Side-chain changes in a minibinder against a DUF6597 domain-containing protein

The target was a DUF6597 domain-containing protein from Peterkaempfera bronchialis.

Target sequence: MAVSRYAEWRPAAAPDRYVACLWVRETDGPRGHGQLIVPDGCVDLVWREERLELAGPDRGPRTVRTGGGETIAGVRLRPGAAGLLLGRVPVAEVCDRQVPLAEFHPDRADRLAERLARAGGPADAARVLDRFVSRLLPG

Starting minibinder, 72 residues: MKLTREEKEKLGFKLGIQLAAIVLGVPVDINIPTLLNEIQNFDKDEEILDIFNYYFDKAKKEIREELKKIKQ

Backbone model:
């Protein structure tokens, strides 16, 4: 029997103006199940299966299947803050896509992935993502 | 060109309402990629971002409440 749990909370490091939430998803049991994802206009930075990817905004609802025992952590940028991750790349180019962070931040991606791999669980990984995003802020 | 406070308010309101409508499935004349690119043009103006965030959050809440009334 599989159970999927989701939690989200406010960022501690990044300002609320730029970050909508930190989040984690955990699936217990031998096999994951489908989760309905509804569009929210946001770009997320996601740590999943030791992959570090930008998830662009979805144009419409979709179902995502998780593997049994999978743990995912993410930071969700507010729609107006996508440039922190994308720079000058238009958001339209990443809609409905998941793209390695290294394509946008090659100098930082490996170091961040190493920190995430050493995190003490998904909530700790989300805090690592929070601090990473906060360091991208202008100024 | 520098926008006045009033112009920023109108822009943030418009963008916030439009995105809230789209993400909740309310028909509008603009698509998500185009609207998000337009919002991205103002991502360095904290005043517009604050106005946009406020109206986006507010409109989502209001639209959700209206949609619940339709479903009874």
């Amino acid at each position: 029997m599989a159970v999927s749990r989701y939690a989200e909370w406010r960022p501690a490091a990044a300002p609320d103006r730029y970050v909508a939430c930190l989040w984690v998803r955990e699936t217990d049991g031998p096999r994951g199940h489908g989760q309905l994802i509804v569009p929210d206009g946001c770009v997320d930075l996601v740590w999943r299966e030791e992959r570090l990817e930008l998830a662009g905004p979805d144009r419409g609802p979709r179902t995502v299947r998780t593997g049994g025992g999978e743990t995912i952590a993410g930071v969700r940028l507010r729609p107006g803050a996508a440039g922190l991750l994308l720079g000058r790349v238009p958001v339209a180019e990443v809609c409905d896509r998941q793209v390695p962070l290294a394509e946008f931040h090659p100098d930082r991606a490996d170091r961040l992935a190493e920190r995430l791999a050493r995190a003490g669980g998904p909530a700790d990984a989300a805090r690592v993502l929070d601090r990473f995003v906060s360091r991208l802020l202008p100024g | 060109m520098k926008l006045t406070r009033e112009e920023k308010e109108k822009l943030g309101f418009k963008l916030g309402i439009q995105l809230a409508a789209i993400v909740l499935g309310v028909p509008v004349d603009i698509n998500i990629p185009t609207l998000l690119n337009e919002i991205q043009n103002f991502d360095k103006d904290e005043e517009i971002l604050d106005i946009f965030n406020y109206y986006f959050d507010k409109a989502k809440k209001e639209i959700r409440e209206e949609l619940k009334k339709i479903k009874q």

All structures and binding effects described here were predicted by computation, and none was measured.

1. The change L19M ranked worse than the starting design. Leu19, in the binder's first helix, had packed against target Pro79. Methionine is also hydrophobic, but it is unbranched and more flexible, and may have fitted the proline ring less snugly. The variant could not be placed reliably on the target, so its contacts were unknown, and the starting design remained the running best.

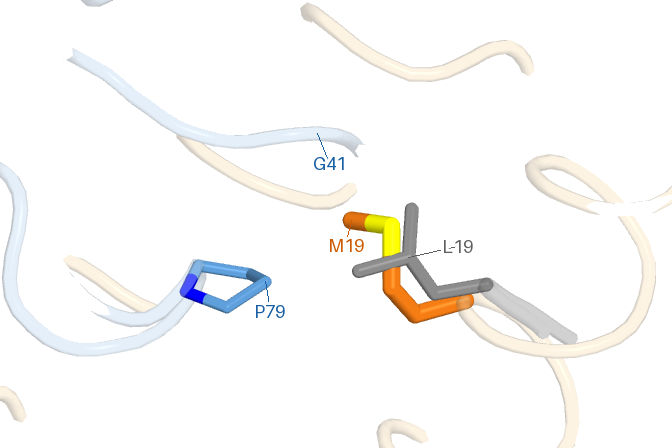
L19M is shown near target Gly41 and Pro79, with the old side chain gray, the new one orange and target residues blue. The close-ups each come from a single predicted structure, whose polar contacts are dashed; the text counts only contacts that most of the models share.

2. F52M and N53W, made together in the third helix, were predicted to impair binding. Binder Phe52 had rested on target Pro79, while Asn53 had hydrogen-bonded to the backbone of target Arg17 and touched Arg78. The pair removed an aromatic face from the proline and replaced a small amide with a bulky ring. Either could have been responsible, and no dependable model of the complex emerged. Both were discarded.

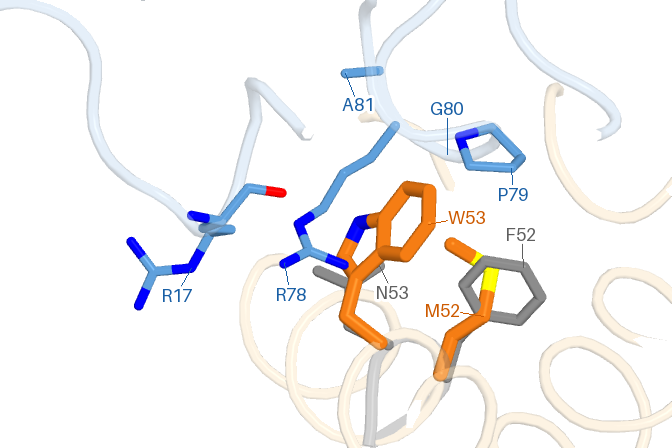
F52M and N53W are overlaid on the earlier pose, near target Arg17, Arg78 and Pro79.

3. With L49F, the design ranked about the same. Leu49, in the binder's third helix, had packed against target Arg17 and Gly80. Phenylalanine preserved the hydrophobic character, which may explain the tolerance, but the position of its ring was uncertain and the extra bulk brought no evident advantage. Leucine was retained.

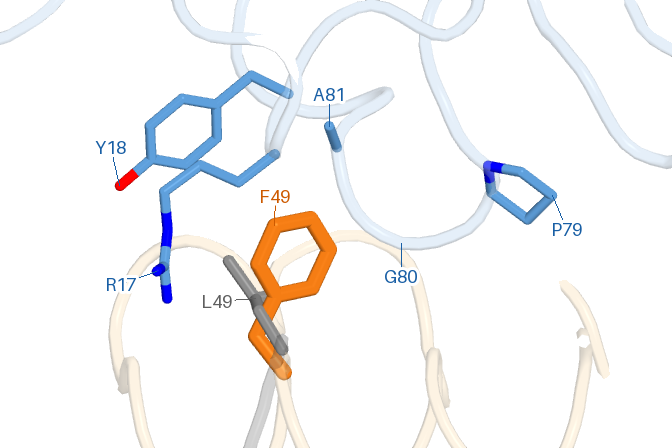
L49F appears beside target Arg17, Tyr18 and Gly80.

4. The combination of L36Y and N53E was computed to be unfavorable. Leu36, in the binder's second helix, had fitted against target Gly41, Pro57 and Val91, where a larger, more polar tyrosine might be hard to accommodate. Glutamate at binder position 53 lacked the amide donor with which asparagine could bond to the backbone of target Arg17. The binding geometry was unresolved, the two effects could not be separated, and neither change was kept.

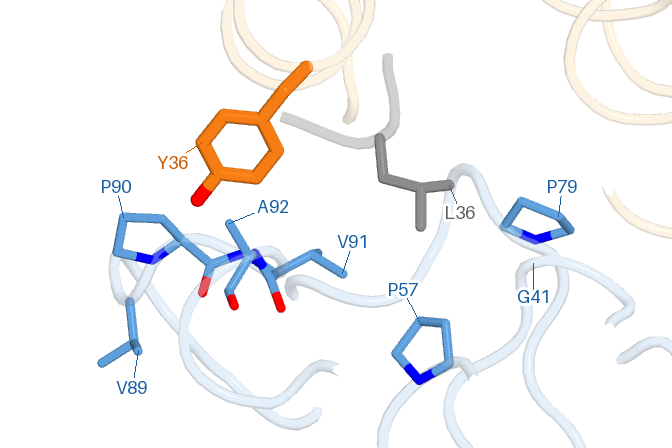
L36Y is superimposed on the earlier pose, among target Gly41, Pro57 and Val91.

5. I39N was expected to reduce affinity. Ile39, in the binder's second helix, only grazed target Pro79 and Gly80, so lost contacts alone hardly explained the result, and the variant gave no trustworthy pose. One possibility was that a polar amide was poorly suited to lying against this largely nonpolar stretch of loop. The starting design stayed in place.

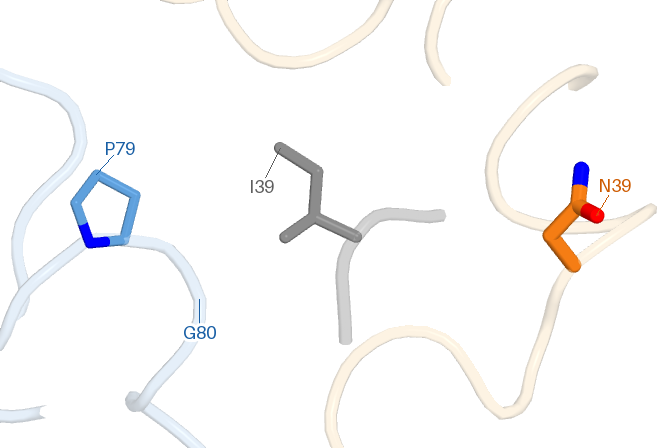
I39N is laid onto the earlier pose, next to target Pro79 and Gly80.

6. D43Y was predicted to improve binding. Asp43, in the binder's second helix, had made only glancing contact with target Gly80 and Gly83, whereas tyrosine packed against Gly83 and Leu84 in a target helix. Glycine leaves the backbone exposed, and a flat ring probably covered this surface better than a short, charged side chain. Elsewhere, binder Asn37, Ile39 and Leu49 gained packing with target Pro90, Gly80 and Tyr18, respectively, although binder Glu46 lost its hydrogen bond to Tyr18. This variant became the running best.

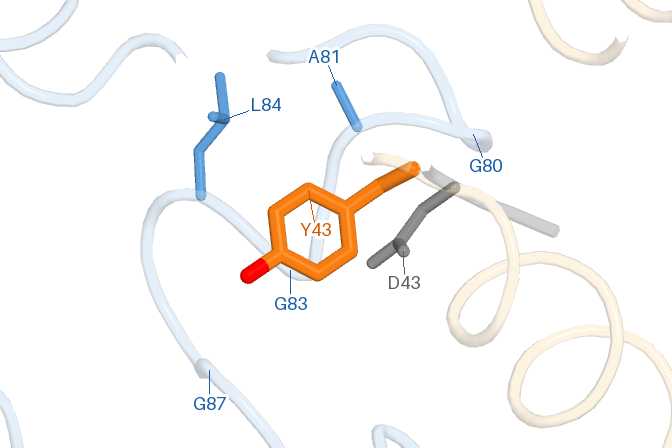
D43Y is shown with target Gly80, Gly83 and Leu84.

7. I39D ranked far worse than the new running best. Binder Ile39 now packed on target Gly80, and aspartate would have brought a negative charge to a site offering no obvious partner for it. Together with the asparagine result, this suggested that the position needed a nonpolar side chain, though no reliable structure showed where the aspartate lay. The change was rejected.

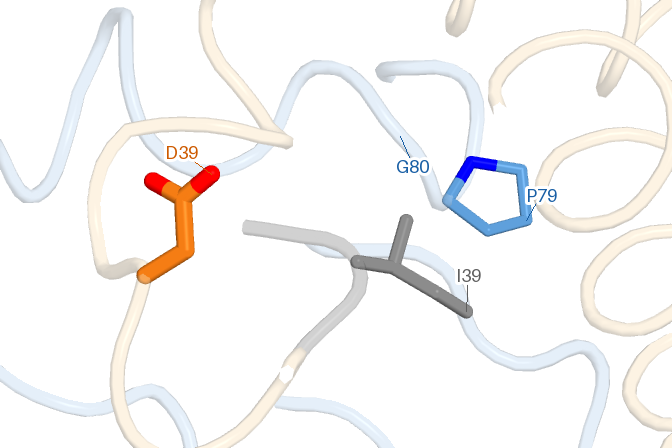
I39D is overlaid on the earlier pose, beside target Pro79 and Gly80.

8. Together, Y43H and E46K were expected to reduce affinity sharply. Binder Tyr43 had covered target Gly83 and Leu84, and Glu46, in the third helix, had packed against target Arg17 and formed a salt bridge with it. Histidine offered a smaller, more polar ring, while lysine put a positive charge near the arginine. Both were plausible liabilities, but the new contacts could not be established and neither change was tested alone. The pair was dropped.

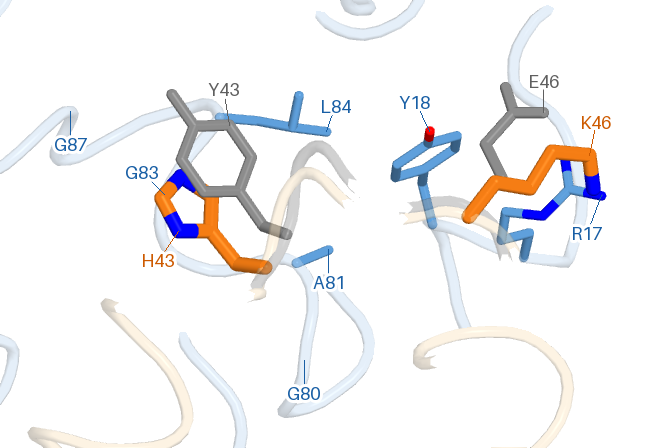
Y43H and E46K are superimposed on the earlier pose, near target Arg17, Gly83 and Leu84.

9. F52Y was computed to be unfavorable. The change kept the aromatic ring that the binder had set against target Pro79 and added only a hydroxyl group. That group may have been crowded or buried without a partner, although the modelled complex was too uncertain to tell. Phenylalanine stayed.

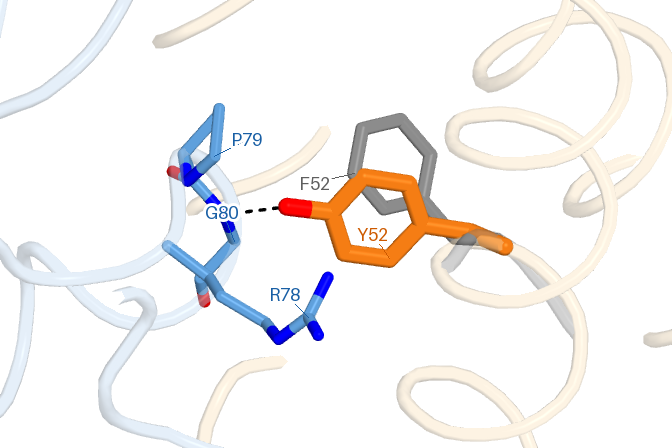
F52Y is drawn with target Arg78, Pro79 and Gly80.

10. A variant carrying I39V and Q40K ranked far worse. Binder Ile39 had touched target Gly80. Its neighbor Gln40 had hydrogen-bonded to the backbone of target Gly87, Val89 and Val91, and packed against Pro90 and Val91. Valine shortened the first side chain, while lysine replaced an amide that can both donate and accept hydrogen bonds with a charged group that can only donate. With no credible pose, this variant alone could not apportion the loss, and it was set aside.

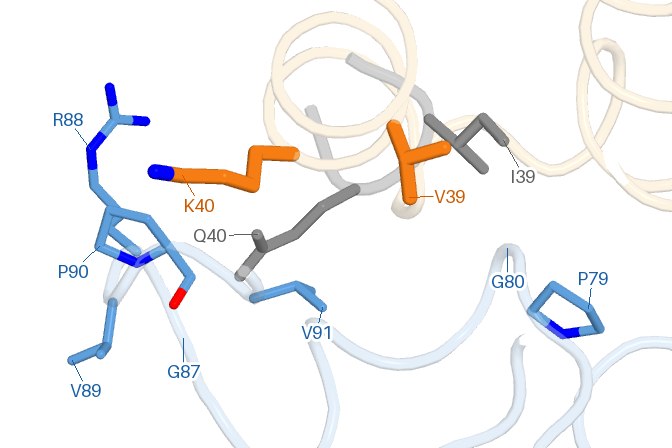
I39V and Q40K are laid onto the earlier pose, near target Gly80, Gly87, Val89 and Val91.

11. Y43E with E46F was predicted to impair binding. The first change exchanged the binder's ring on target Gly83 and Leu84 for an acid, resembling the original aspartate. The second removed the charge that had paired with target Arg17. An aromatic ring can stack on arginine, but the model was too doubtful to show such compensation or to single out either change. The running best was unaltered.

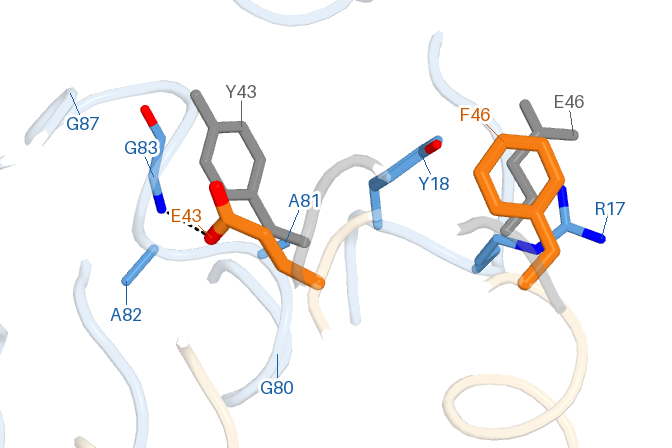
Y43E and E46F appear with target Arg17, Tyr18, Gly80 and Gly83.

12. P33R and Q40R in combination were computed to be strongly unfavorable. Pro33, in the binder's second helix, had packed against target Arg59, Ala92 and Cys95, so an arginine there would have added bulk and a like charge near Arg59. At binder position 40, arginine might not have reproduced glutamine's bonds to the backbone around target Val89. These remained inferences, since the changes came together and the variant's placement was uncertain. Neither was carried forward.

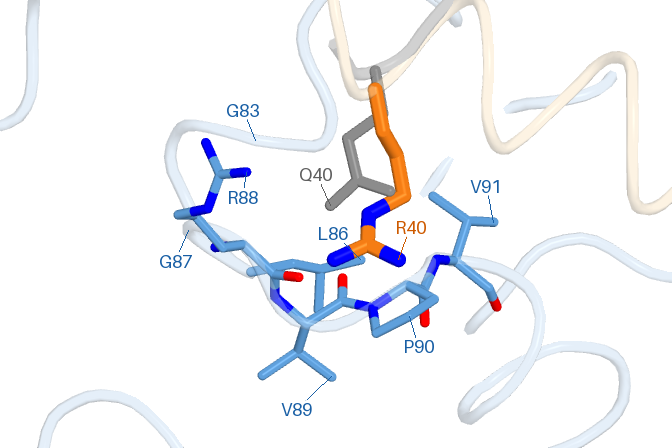
Q40R is overlaid on the earlier pose, near target Gly87, Val89, Pro90 and Val91.

13. D50V was expected to cause a large drop in affinity. Asp50, in the binder's third helix, had formed a salt bridge with target Arg17, which valine could not replace. Although the variant's own contacts were undetermined, this single change suggested that the charge pair mattered even with binder Glu46 still available to the same arginine. Aspartate was retained.

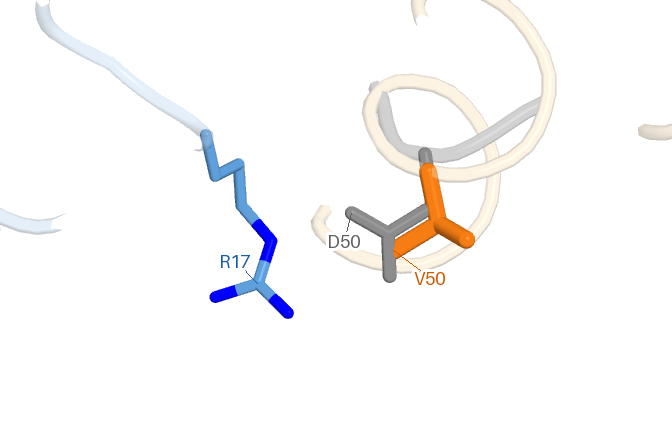
D50V is superimposed on the earlier pose, beside target Arg17.

14. N53D ranked far worse. Binder Asn53 had hydrogen-bonded to the backbone of target Arg17. Aspartate has almost the same shape but cannot ordinarily donate a side-chain hydrogen bond, so it may have faced a backbone carbonyl with a repelling charge. No firm pose confirmed this, but the result was consistent with the earlier variants containing tryptophan or glutamate here, and the nearby target arginines evidently did not make an acid welcome. Asparagine was kept.

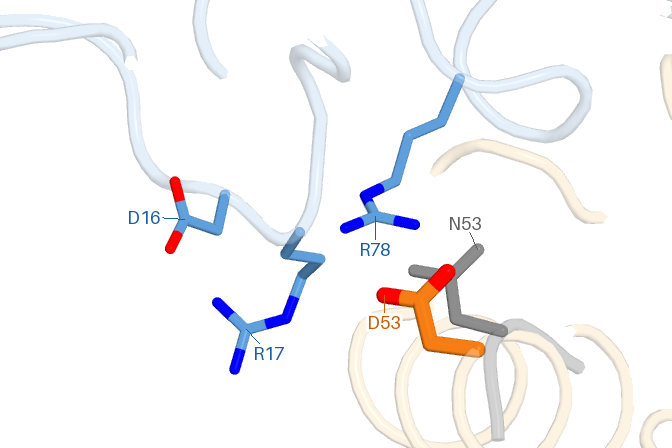
N53D is laid onto the earlier pose, near target Asp16, Arg17 and Arg78.

15. I39V on its own was predicted to improve binding greatly. Where binder Ile39 had packed on target Gly80, valine packed on Pro79. Binder Phe42 gained packing and a backbone-to-backbone hydrogen bond with target Gly80, and binder Gln40 gained a similar bond with target Gly83 while losing its bond to Gly87. Removing a methylene group probably let the second helix settle closer to the target, without the polarity of asparagine or aspartate. The result also pointed to Q40K as the source of the loss in variant 10. Val39 joined Tyr43 in the running best.

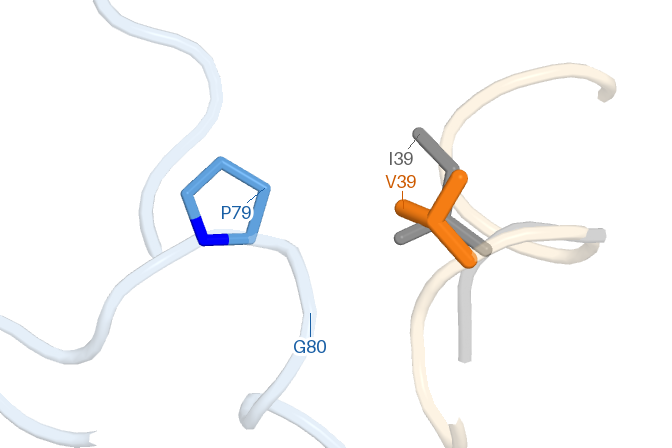
I39V is shown against target Pro79 and Gly80.

16. Y43P was computed to be highly unfavorable. In the running best, binder Tyr43 now packed against target Tyr18, Ala81, Gly83, Leu84 and Pro138, and its backbone hydrogen-bonded with that of Gly80. Proline removed the broad aromatic surface, and its constrained backbone, which has no amide hydrogen, may also have disturbed that bond or the helix. The variant had no well-defined pose to distinguish these explanations, and tyrosine remained.

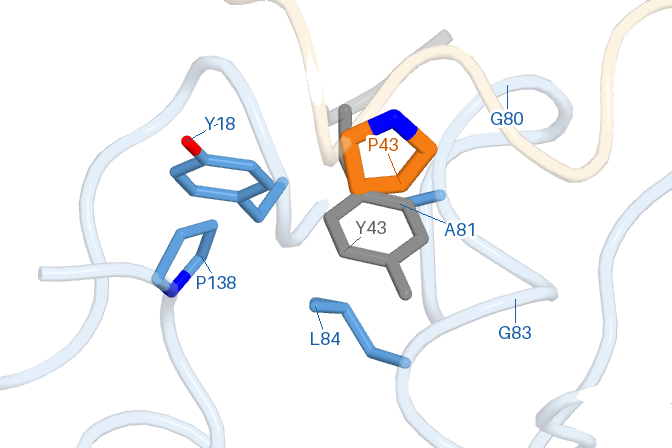
Y43P is drawn among target Tyr18, Gly80, Ala81, Gly83, Leu84 and Pro138.

17. N31D and I70Q together ranked better. Binder position 31 lay in a loop and position 70 near the end of the third helix, and neither touched the target consistently before or after the changes. The contacts therefore did not explain the gain. An effect on the binder's own fold or overall charge was possible, but neither change could be credited separately. Both were carried forward.

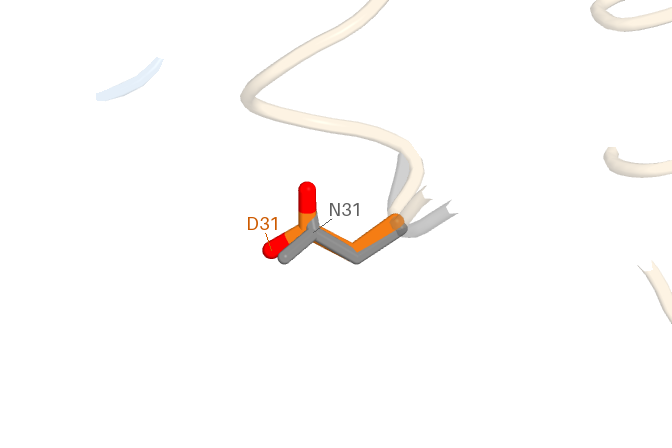
N31D is shown with no target residue close enough to be drawn.

The best design overall came from variant 17 and carried N31D, I39V, D43Y and I70Q. It ranked far better than the starting design, and its interface was predicted with confidence.

Final sequence: MKLTREEKEKLGFKLGIQLAAIVLGVPVDIDIPTLLNEVQNFYKDEEILDIFNYYFDKAKKEIREELKKQKQ

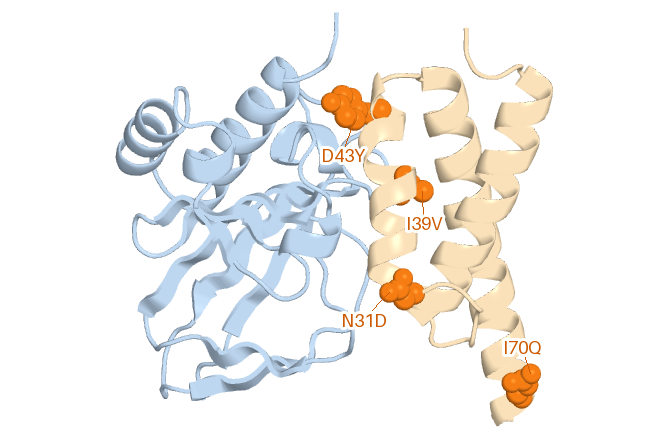
The whole final complex is shown with the target pale blue, the binder pale orange and the side chains that differ from the start as orange spheres.

The predictions favored a binder that fitted closely over the target segment from Pro79 to Leu84. They called for a small nonpolar side chain, valine, at binder position 39 and a broad aromatic one, tyrosine, at position 43, with the neighboring backbone able to hydrogen-bond to the target. Binder Leu19, Phe52 and Phe56 completed the hydrophobic cover of Pro79, and even conservative replacements at 19 and 52 ranked worse. Position 49 tolerated phenylalanine without benefit.

Around this center, the models favored neutral amides facing the target's backbone: binder Gln40 at Val89 and Val91, and Asn53 at Arg17. Acidic side chains suited the places where they could pair with an arginine, as binder Asp50 and Glu46 did with target Arg17, although only Asp50 was tested alone. Binder Pro33 and Leu36 supplied further packing but were changed only in combinations, while the hydrogen bonds from Asn37 to target Val91 and Ala92 and the salt bridge from Asp57 to target Arg78 went untested.

The predictions argued against polar or charged residues at binder position 39, basic residues at 40, proline or a return to an acid at 43, loss of the acid at 50, and aspartate in place of the amide at 53.